Student: The target is a putative zinc-binding protein from a Bryobacteraceae bacterium: MKITSKCSCSGSPDLLFCCSGAADTAEIGDRAVRLLHKAKDAKMFCLAGIAGGVELIMTNTQAAGRLIVVDGCDSDCAKLTMEKSGFTGFSHFRVTDLGWEKGKTPVTEERITEAAERLRQILAAAPVSAEA

The starting minibinder is: SPYEEYLKFLSPEQRELFRKMFDRVLENRRRQGGGKSGKKEFSEEEIEQILEALYPQFLDFLDWLNN

Here is the predicted structure of the unmutated complex.
Amino acid sequence: MKITSKCSCSGSPDLLFCCSGAADTAEIGDRAVRLLHKAKDAKMFCLAGIAGGVELIMTNTQAAGRLIVVDGCDSDCAKLTMEKSGFTGFSHFRVTDLGWEKGKTPVTEERITEAAERLRQILAAAPVSAEA
Amino acid sequence: SPYEEYLKFLSPEQRELFRKMFDRVLENRRRQGGGKSGKKEFSEEEIEQILEALYPQFLDFLDWLNN
Repeated sequence: MKITSKCSCSGSPDLLFCCSGAADTAEIGDRAVRLLHKAKDAKMFCLAGIAGGVELIMTNTQAAGRLIVVDGCDSDCAKLTMEKSGFTGFSHFRVTDLGWEKGKTPVTEERITEAAERLRQILAAAPVSAEA
Repeated sequence: SPYEEYLKFLSPEQRELFRKMFDRVLENRRRQGGGKSGKKEFSEEEIEQILEALYPQFLDFLDWLNN
């Protein structure tokens, strides 16, 4: 068995979805999500698969623990995508809620780190979706 | 059952987690599937489709945690 890690594997995967917008605040959100993924805080998953009804993505999202949905602005594309596909009880983070304006927020490592820190706080406070 | 075939390669803790995830999928599909009566039973084909989507990704998840 490959799984001999120090990690206990005691919880269902927590999943992150983010919009694929080209805007600066969407990029900050995307890069923050990827920081959490790389740090093993939560696993980035495919929003396009939700929109497309892809069985692999839909089934594994239904199996997940916490769901965190990230949008770059108040258009809420990722939020609406998840809701339209039947998912409720996820936590939502809109990057502009940090006080940044779309189109006027240069993408920097400091801002990416700040967004990632907020995202970690949201994750820690989030309810497990299937248990809610 | 096809479910048992997936379990035999998992540790007790991994089996418990996989079962929880599988049950969660079934619960979500029952809620979405009928509203009033809901779908109470799943065909063998439906169960196998769920397991085929979950098991490889579950192994990938375990690998991701370890690397």

Tutor: Every structure and outcome here is a computed prediction, with no binding measured.

Student: Do asparagine in place of Ala53 and leucine in place of Gln57 make the binder bind better?

Tutor: No, predicted binding stays about the same. Both sit on the binder's third helix, where Asn53 adds contact with the target's Glu55 and Leu56, and Leu57 reaches its Phe45. Binder Asp60 loses its salt bridge to target Lys43, perhaps offsetting the gains. The starting design remains the baseline.

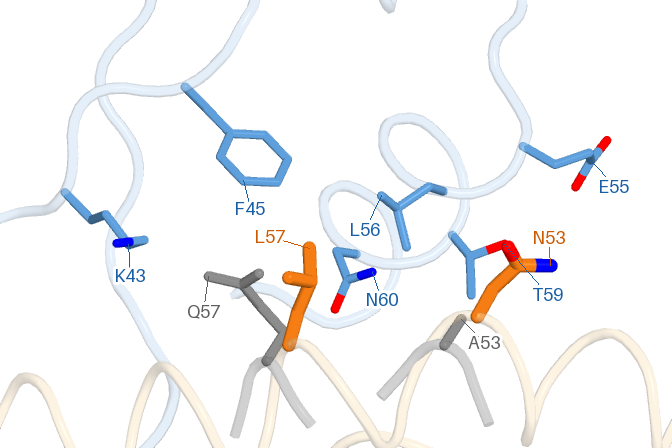
Asn53 and Leu57 near target Phe45, Glu55 and Leu56, with old side chains gray, new ones orange and target residues blue. In every panel, a dashed line is a polar contact in that particular model; the discussion ignores those that don't recur across predictions.

Student: Do phenylalanine in place of Met21 and leucine in place of Arg24 impair binding?

Tutor: Yes, predicted binding is severely impaired. On the baseline's second helix, Met21 rests against target Pro13 and Ala63, while Arg24 hydrogen-bonds to target Ser12 and the backbone of Ala63 and Ala64. Leucine cannot make those bonds, and a rigid ring may not fit, but this candidate has no reliable placement to inspect.

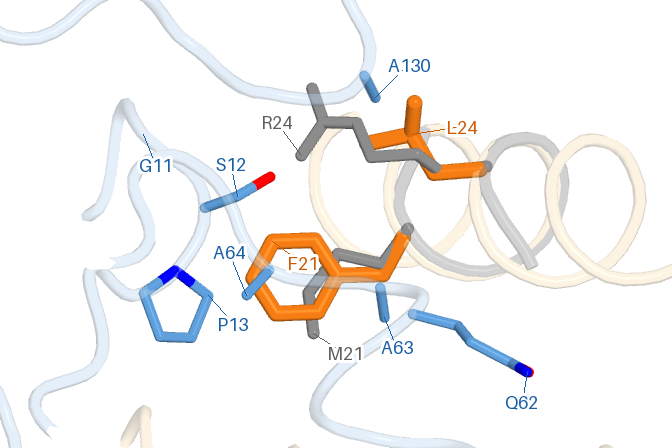
Phe21 and Leu24 laid onto the baseline's pose, beside target Ser12, Pro13 and Ala63.

Student: Suppose I introduce phenylalanine in place of Leu10, glutamine in place of Arg29, and leucine in place of both Gly35 and Ala53. What happens?

Tutor: Predicted binding stays put, and so does the baseline. Leu53 adds packing against target Glu55 and Leu56. Gln29 keeps a hydrogen bond to target Gln62 but gives up arginine's bond to Thr59 and salt bridge to Glu55. Binder loop positions 10 and 35 make no lasting contact either way.

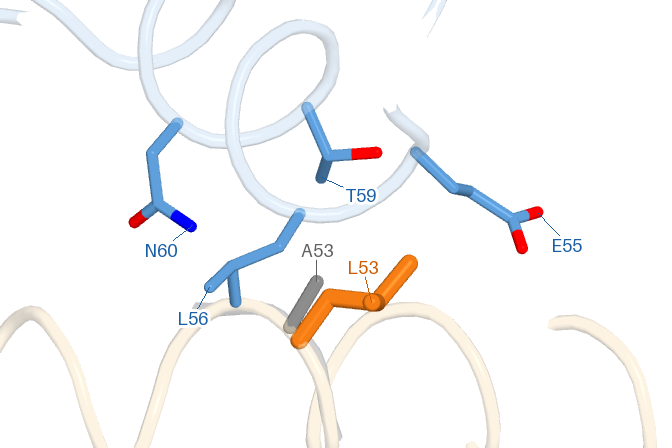
Leucine in place of Ala53, with target Glu55, Leu56, Thr59 and Asn60.

Student: With phenylalanine in place of both Asp60 and Leu65, would the binder hold on more firmly?

Tutor: No, it is expected to hold about as firmly, so neither is kept. Phe60 trades a salt bridge with target Lys43 for packing against it, and position 65 switches from target Cys9 to Lys6.

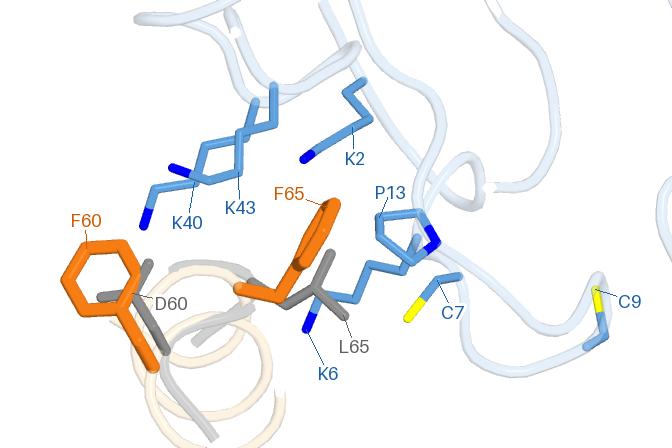
Phe60 and Phe65 with target Lys6, Cys9 and Lys43.

Student: Does binding improve with glutamate in place of Gln14, phenylalanine in place of Met21, proline in place of Ala53 and glycine in place of Asn67?

Tutor: No, it is predicted to be far worse, with no trustworthy bound arrangement. Proline may distort the third helix where its backbone bonds to target Asn60, and Phe21 is again a suspect. Neither is separated from the other changes.

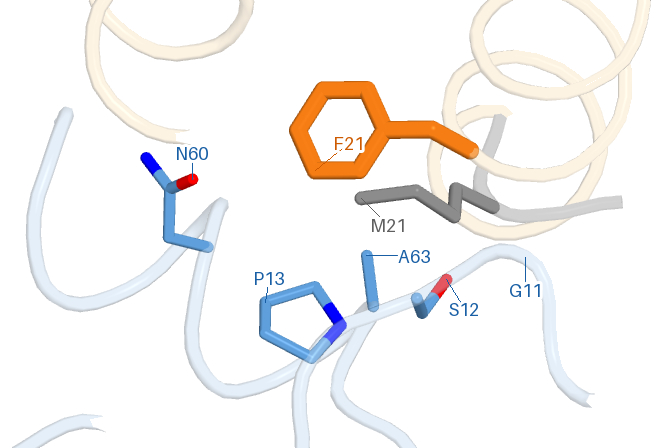
Phenylalanine in place of Met21, with target Pro13 and Ala63.

Student: Do methionine in place of Gln32 and tyrosine in place of Phe61 impair binding?

Tutor: No, they improve predicted binding, and both enter the baseline. Gln32 only grazes the target, whereas the more hydrophobic Met32 lies against its Gln62, Gly86 and Phe87. Tyr61 keeps the ring contact with target Pro13 and, having a hydroxyl, adds a hydrogen bond to the backbone of Gly11. Either could account for the gain, which comes despite losing binder Asp60's salt bridge.

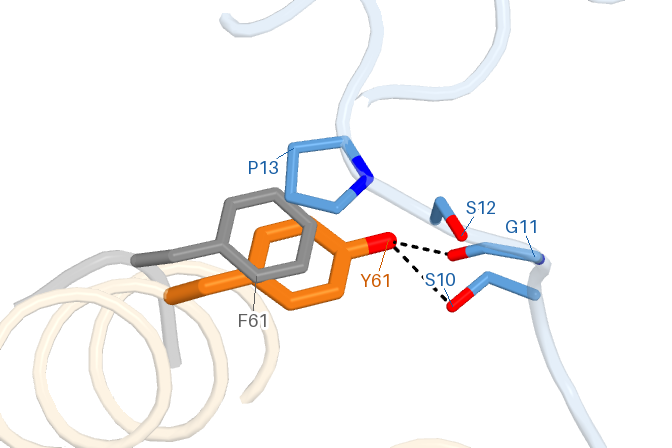
Tyrosine in place of Phe61, with target Gly11, Ser12 and Pro13.

Student: What happens if I introduce glutamate in place of Ala53 and leucine in place of Tyr61?

Tutor: Predicted binding drops sharply. Glu53 gains a hydrogen bond to target Thr59 but brings its negative charge close to target Glu55. Leu61 still touches target Pro13 but loses the bond to Gly11. Repulsion and the missing bond may both contribute.

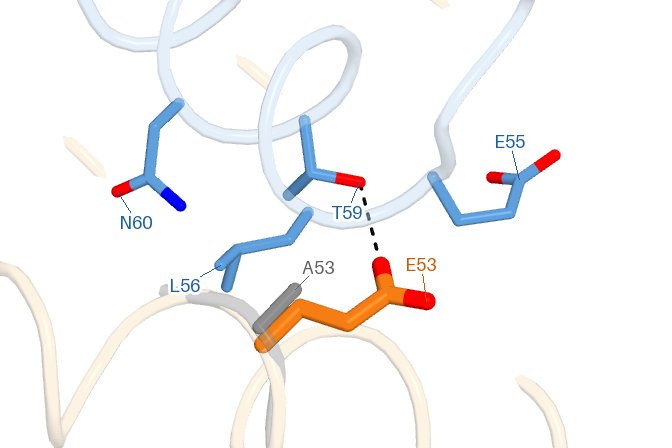
Glutamate in place of Ala53, with target Glu55 and Thr59.

Student: Would the grip be firmer with tyrosine in place of both Leu17 and Arg31, phenylalanine in place of Met21 and methionine in place of Leu54?

Tutor: No, the predicted grip is far weaker, and the binder's placement is uncertain. Leu17 and Met21 normally meet the target loop at Gly11 and Pro13, where rings may be too bulky. Each candidate carrying Phe21 fares this way, though always with other changes.

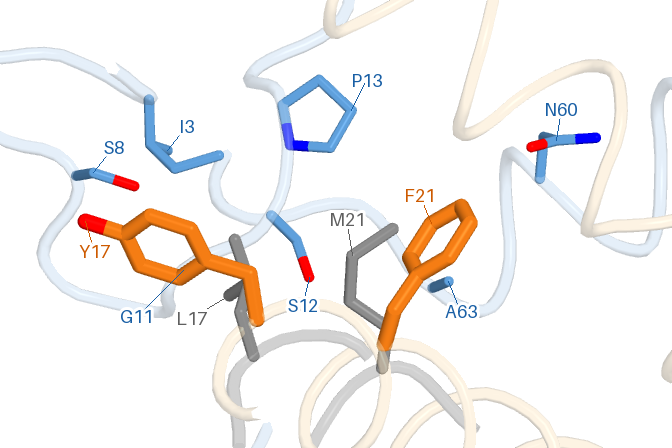
Tyr17 and Phe21 with target Gly11, Pro13 and Ala63.

Student: Is binding better with alanine in place of Glu27, arginine in place of Gln49, asparagine in place of Ala53 and methionine in place of Gln57?

Tutor: Yes, predicted binding goes up, and all four join the baseline. Arg49 and Asn53 pack against target Glu55, although binder Arg29 loses its salt bridge there. Met57 extends from target Asn60 to Phe45 and Leu56, a hydrophobic patch that should suit a flexible, nonpolar chain. Ala27 makes no stable contact. Asn53 brings no gain alongside Leu57 in the first candidate, so it may not be enough alone.

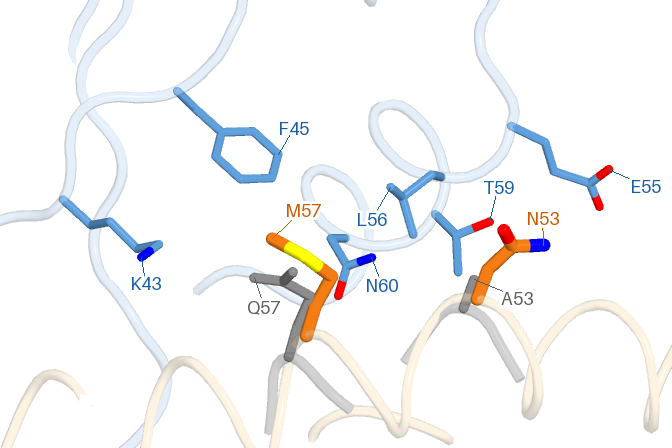
Asn53 and Met57 with target Phe45, Glu55, Leu56 and Asn60.

Student: Does binding suffer with arginine in place of Val25, glutamine in place of Arg31, isoleucine in place of Leu54 and proline in place of Asn67?

Tutor: Yes, predicted binding suffers badly, and no dependable complex emerges. Val25 nestles among target Thr59, Gln62 and Ala63, so a long, charged arginine plausibly crowds that spot, although the other changes may share the blame.

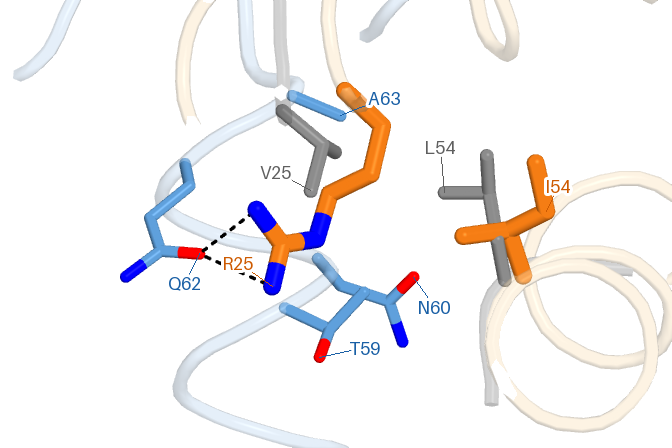
Arg25 and Ile54 with target Thr59, Asn60, Gln62 and Ala63.

Student: Say I put leucine in place of both Glu13 and Asn28, histidine in place of Met21 and methionine in place of Arg24. What happens?

Tutor: Computed binding decreases greatly. Met24 and Leu28 still touch the target, but these nonpolar chains forfeit the hydrogen bonds to its Ser12 and the backbone of Gln62, Ala63 and Ala64. His21 leaves target Pro13 and bonds to Ser12, apparently too little compensation. Binder position 13 stays out of the interface.

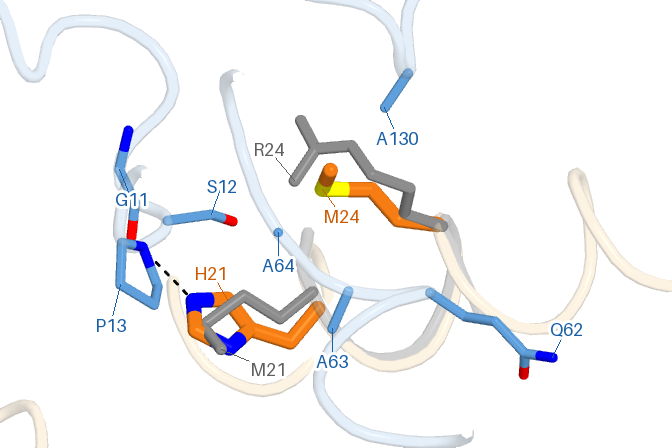
His21 and Met24 with target Ser12, Pro13, Ala63 and Ala64.

Student: Would it hold more firmly with isoleucine in place of Glu13, arginine in place of Asn53, and phenylalanine in place of both Leu17 and Tyr61?

Tutor: No, far less firmly in the prediction, even though Arg53 forms a salt bridge with target Glu55 and Phe17 reaches target Ile3. Phe61 lacks the bond to target Gly11, Met57 leaves target Leu56, and Trp64 loses its backbone bond to target Lys40. These contacts don't fully explain so large a drop.

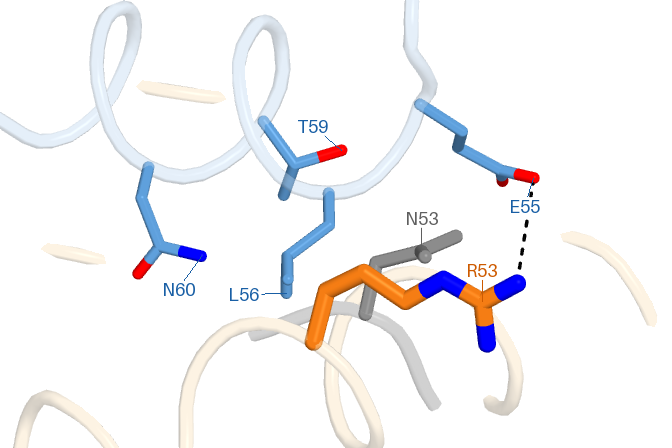
Arginine in place of Asn53, with target Glu55, Leu56 and Thr59.

Student: Do asparagine in place of Val25, leucine in place of Asn28, aspartate in place of Asn53 and phenylalanine in place of Leu54 help?

Tutor: No, modelled binding is much worse, without a convincing docked structure. Judging from the baseline, Asn25 puts a polar group into a packed site, Leu28 cannot bond to the backbone of target Gln62, and Asp53 may repel target Glu55.

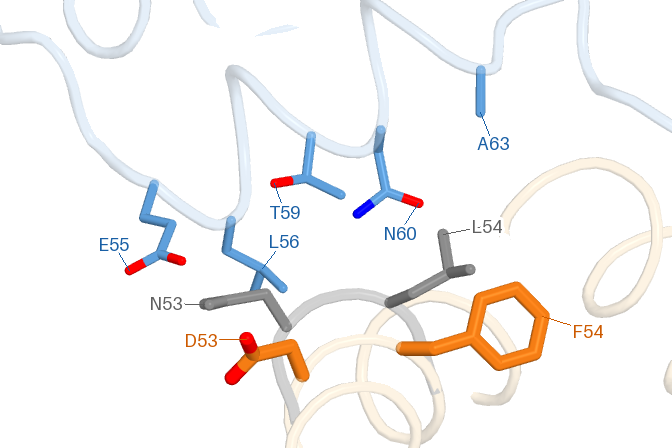
Asp53 and Phe54 with target Glu55, Thr59 and Asn60.

Student: Do arginine in place of Tyr61 and tyrosine in place of Leu65 impair binding?

Tutor: Yes, predicted binding is impaired. Arg61 keeps contact with target Pro13 and bonds to the backbone of Ser8 as well as Gly11, while Tyr65 meets target Cys7. The contacts offer no clear cause, though losing the ring's packing against target Ser12 may matter.

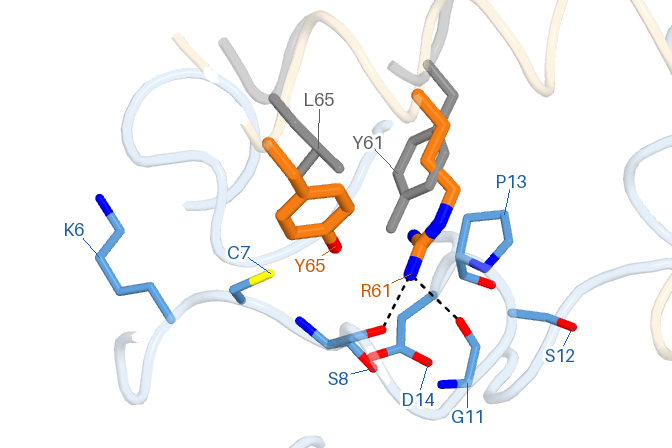
Arg61 and Tyr65 with target Cys7, Ser8, Gly11 and Pro13.

Student: What if I introduce glutamate in place of Arg24, arginine in place of Met32, asparagine in place of Tyr61 and threonine in place of Asn67?

Tutor: Binding is expected to decrease. Glu24 loses arginine's hydrogen bonds and hardly reaches the target, and Asn61 loses the bond to target Gly11. New bonds from Arg32 to the target backbone at Ser85 and Gly86, and from Thr67 to target Lys40, seem not to make up for that.

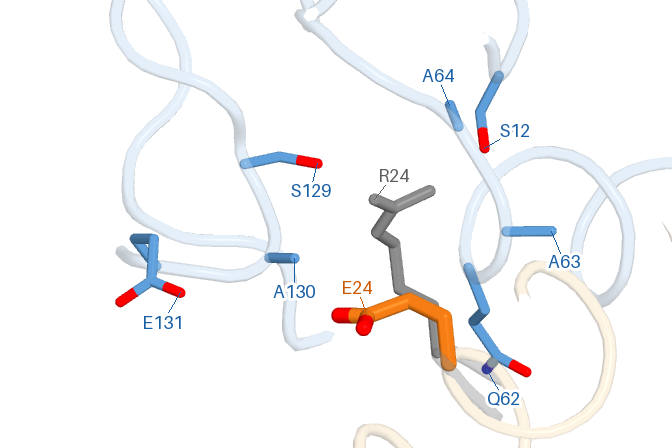
Glutamate in place of Arg24, with target Ser12, Gln62, Ala63 and Ala64.

Student: Would the hold be firmer with asparagine in place of both Met21 and Arg29, and leucine in place of both Arg24 and Trp64?

Tutor: No, the modelled hold is much weaker, and the binder shifts. Both arginines' hydrogen bonds vanish, and Asn21 swaps target Pro13 and Ala63 for Gly11. Trp64's broad ring spans target His37, Lys40, Ala42 and Lys43, whereas leucine merely brushes Lys40.

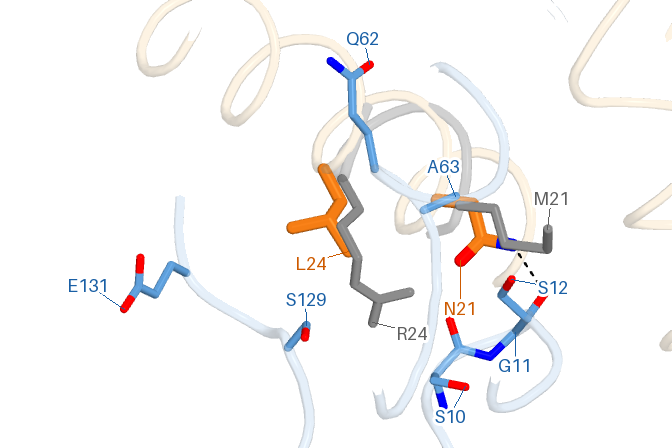
Asn21 and Leu24 with target Gly11, Ser12 and Ala63.

Student: Does it bind better with serine in place of Arg29 and threonine in place of Met32?

Tutor: No, it is predicted to bind worse. Both replacements seem too short to reach well from the second helix. Ser29 loses the hydrogen bonds to target Thr59 and Gln62, and Thr32 keeps little of the packing against target Gln62, Gly86 and Phe87.

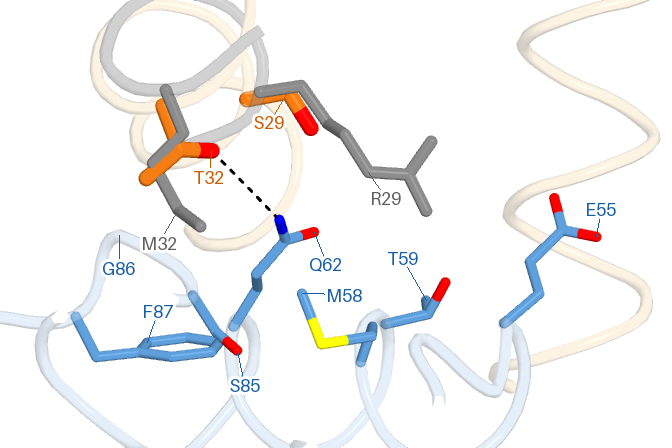
Ser29 and Thr32 with target Thr59, Gln62, Gly86 and Phe87.

Student: Do threonine in place of Arg29 and glutamine in place of Trp64 impair binding?

Tutor: Yes, predicted binding weakens. Thr29 bonds to target Gln62 but not Thr59, and Gln64 holds only target Lys40. Since an earlier candidate tolerates a similar loss with Gln29, the missing tryptophan surface is the likelier cause, though it is not isolated.

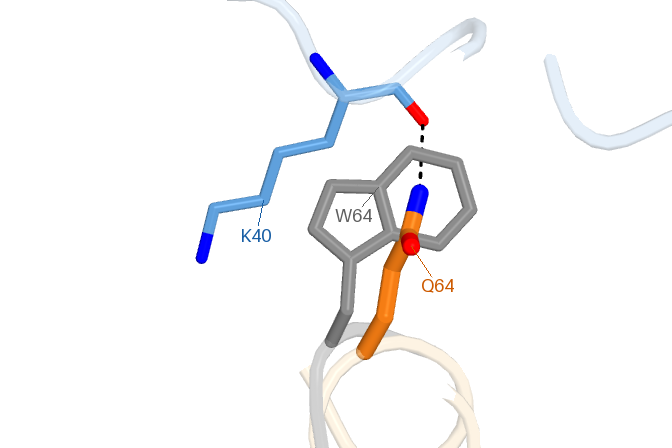
Glutamine in place of Trp64 beside target Lys40, with the old binder laid onto the new pose.

Student: Which design comes out best overall?

Tutor: The predictions favor the baseline carrying Ala27, Met32, Arg49, Asn53, Met57 and Tyr61, whose interface is modelled with confidence: SPYEEYLKFLSPEQRELFRKMFDRVLANRRRMGGGKSGKKEFSEEEIERILENLYPMFLDYLDWLNN

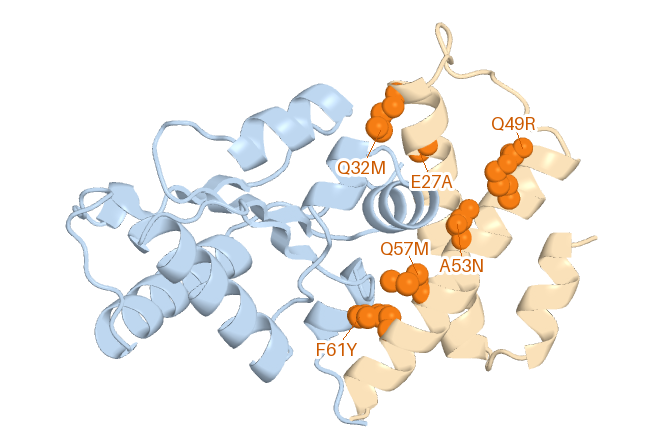
The final complex, with the target pale blue, the binder pale orange and side chains that differ from the start as orange spheres.

Student: So what does this target want from a binder?

Tutor: The predictions favor hydrogen bonds to its exposed backbone, surrounded by close packing. On the binder's second helix, that means Arg24 and Asn28 bonding to the target backbone from Gln62 to Ala64, with a long polar chain at 29. Flexible Met21 and compact Val25 cover target Ala63, and Met32 reaches target Phe87.

On the third helix, they favor Arg49 and an uncharged residue at 53 beside target Glu55, Met57 against target Phe45 and Leu56, Tyr61 offering a ring and a hydroxyl to the target's Gly11 to Pro13 loop, and broad Trp64 around target Lys40.

They disfavor rings at binder position 21, polar or charged replacements for Val25, either charge or proline at 53, and giving up Arg24, Met32, Tyr61 or Trp64. Because the changes come in groups, each of these preferences is an inference.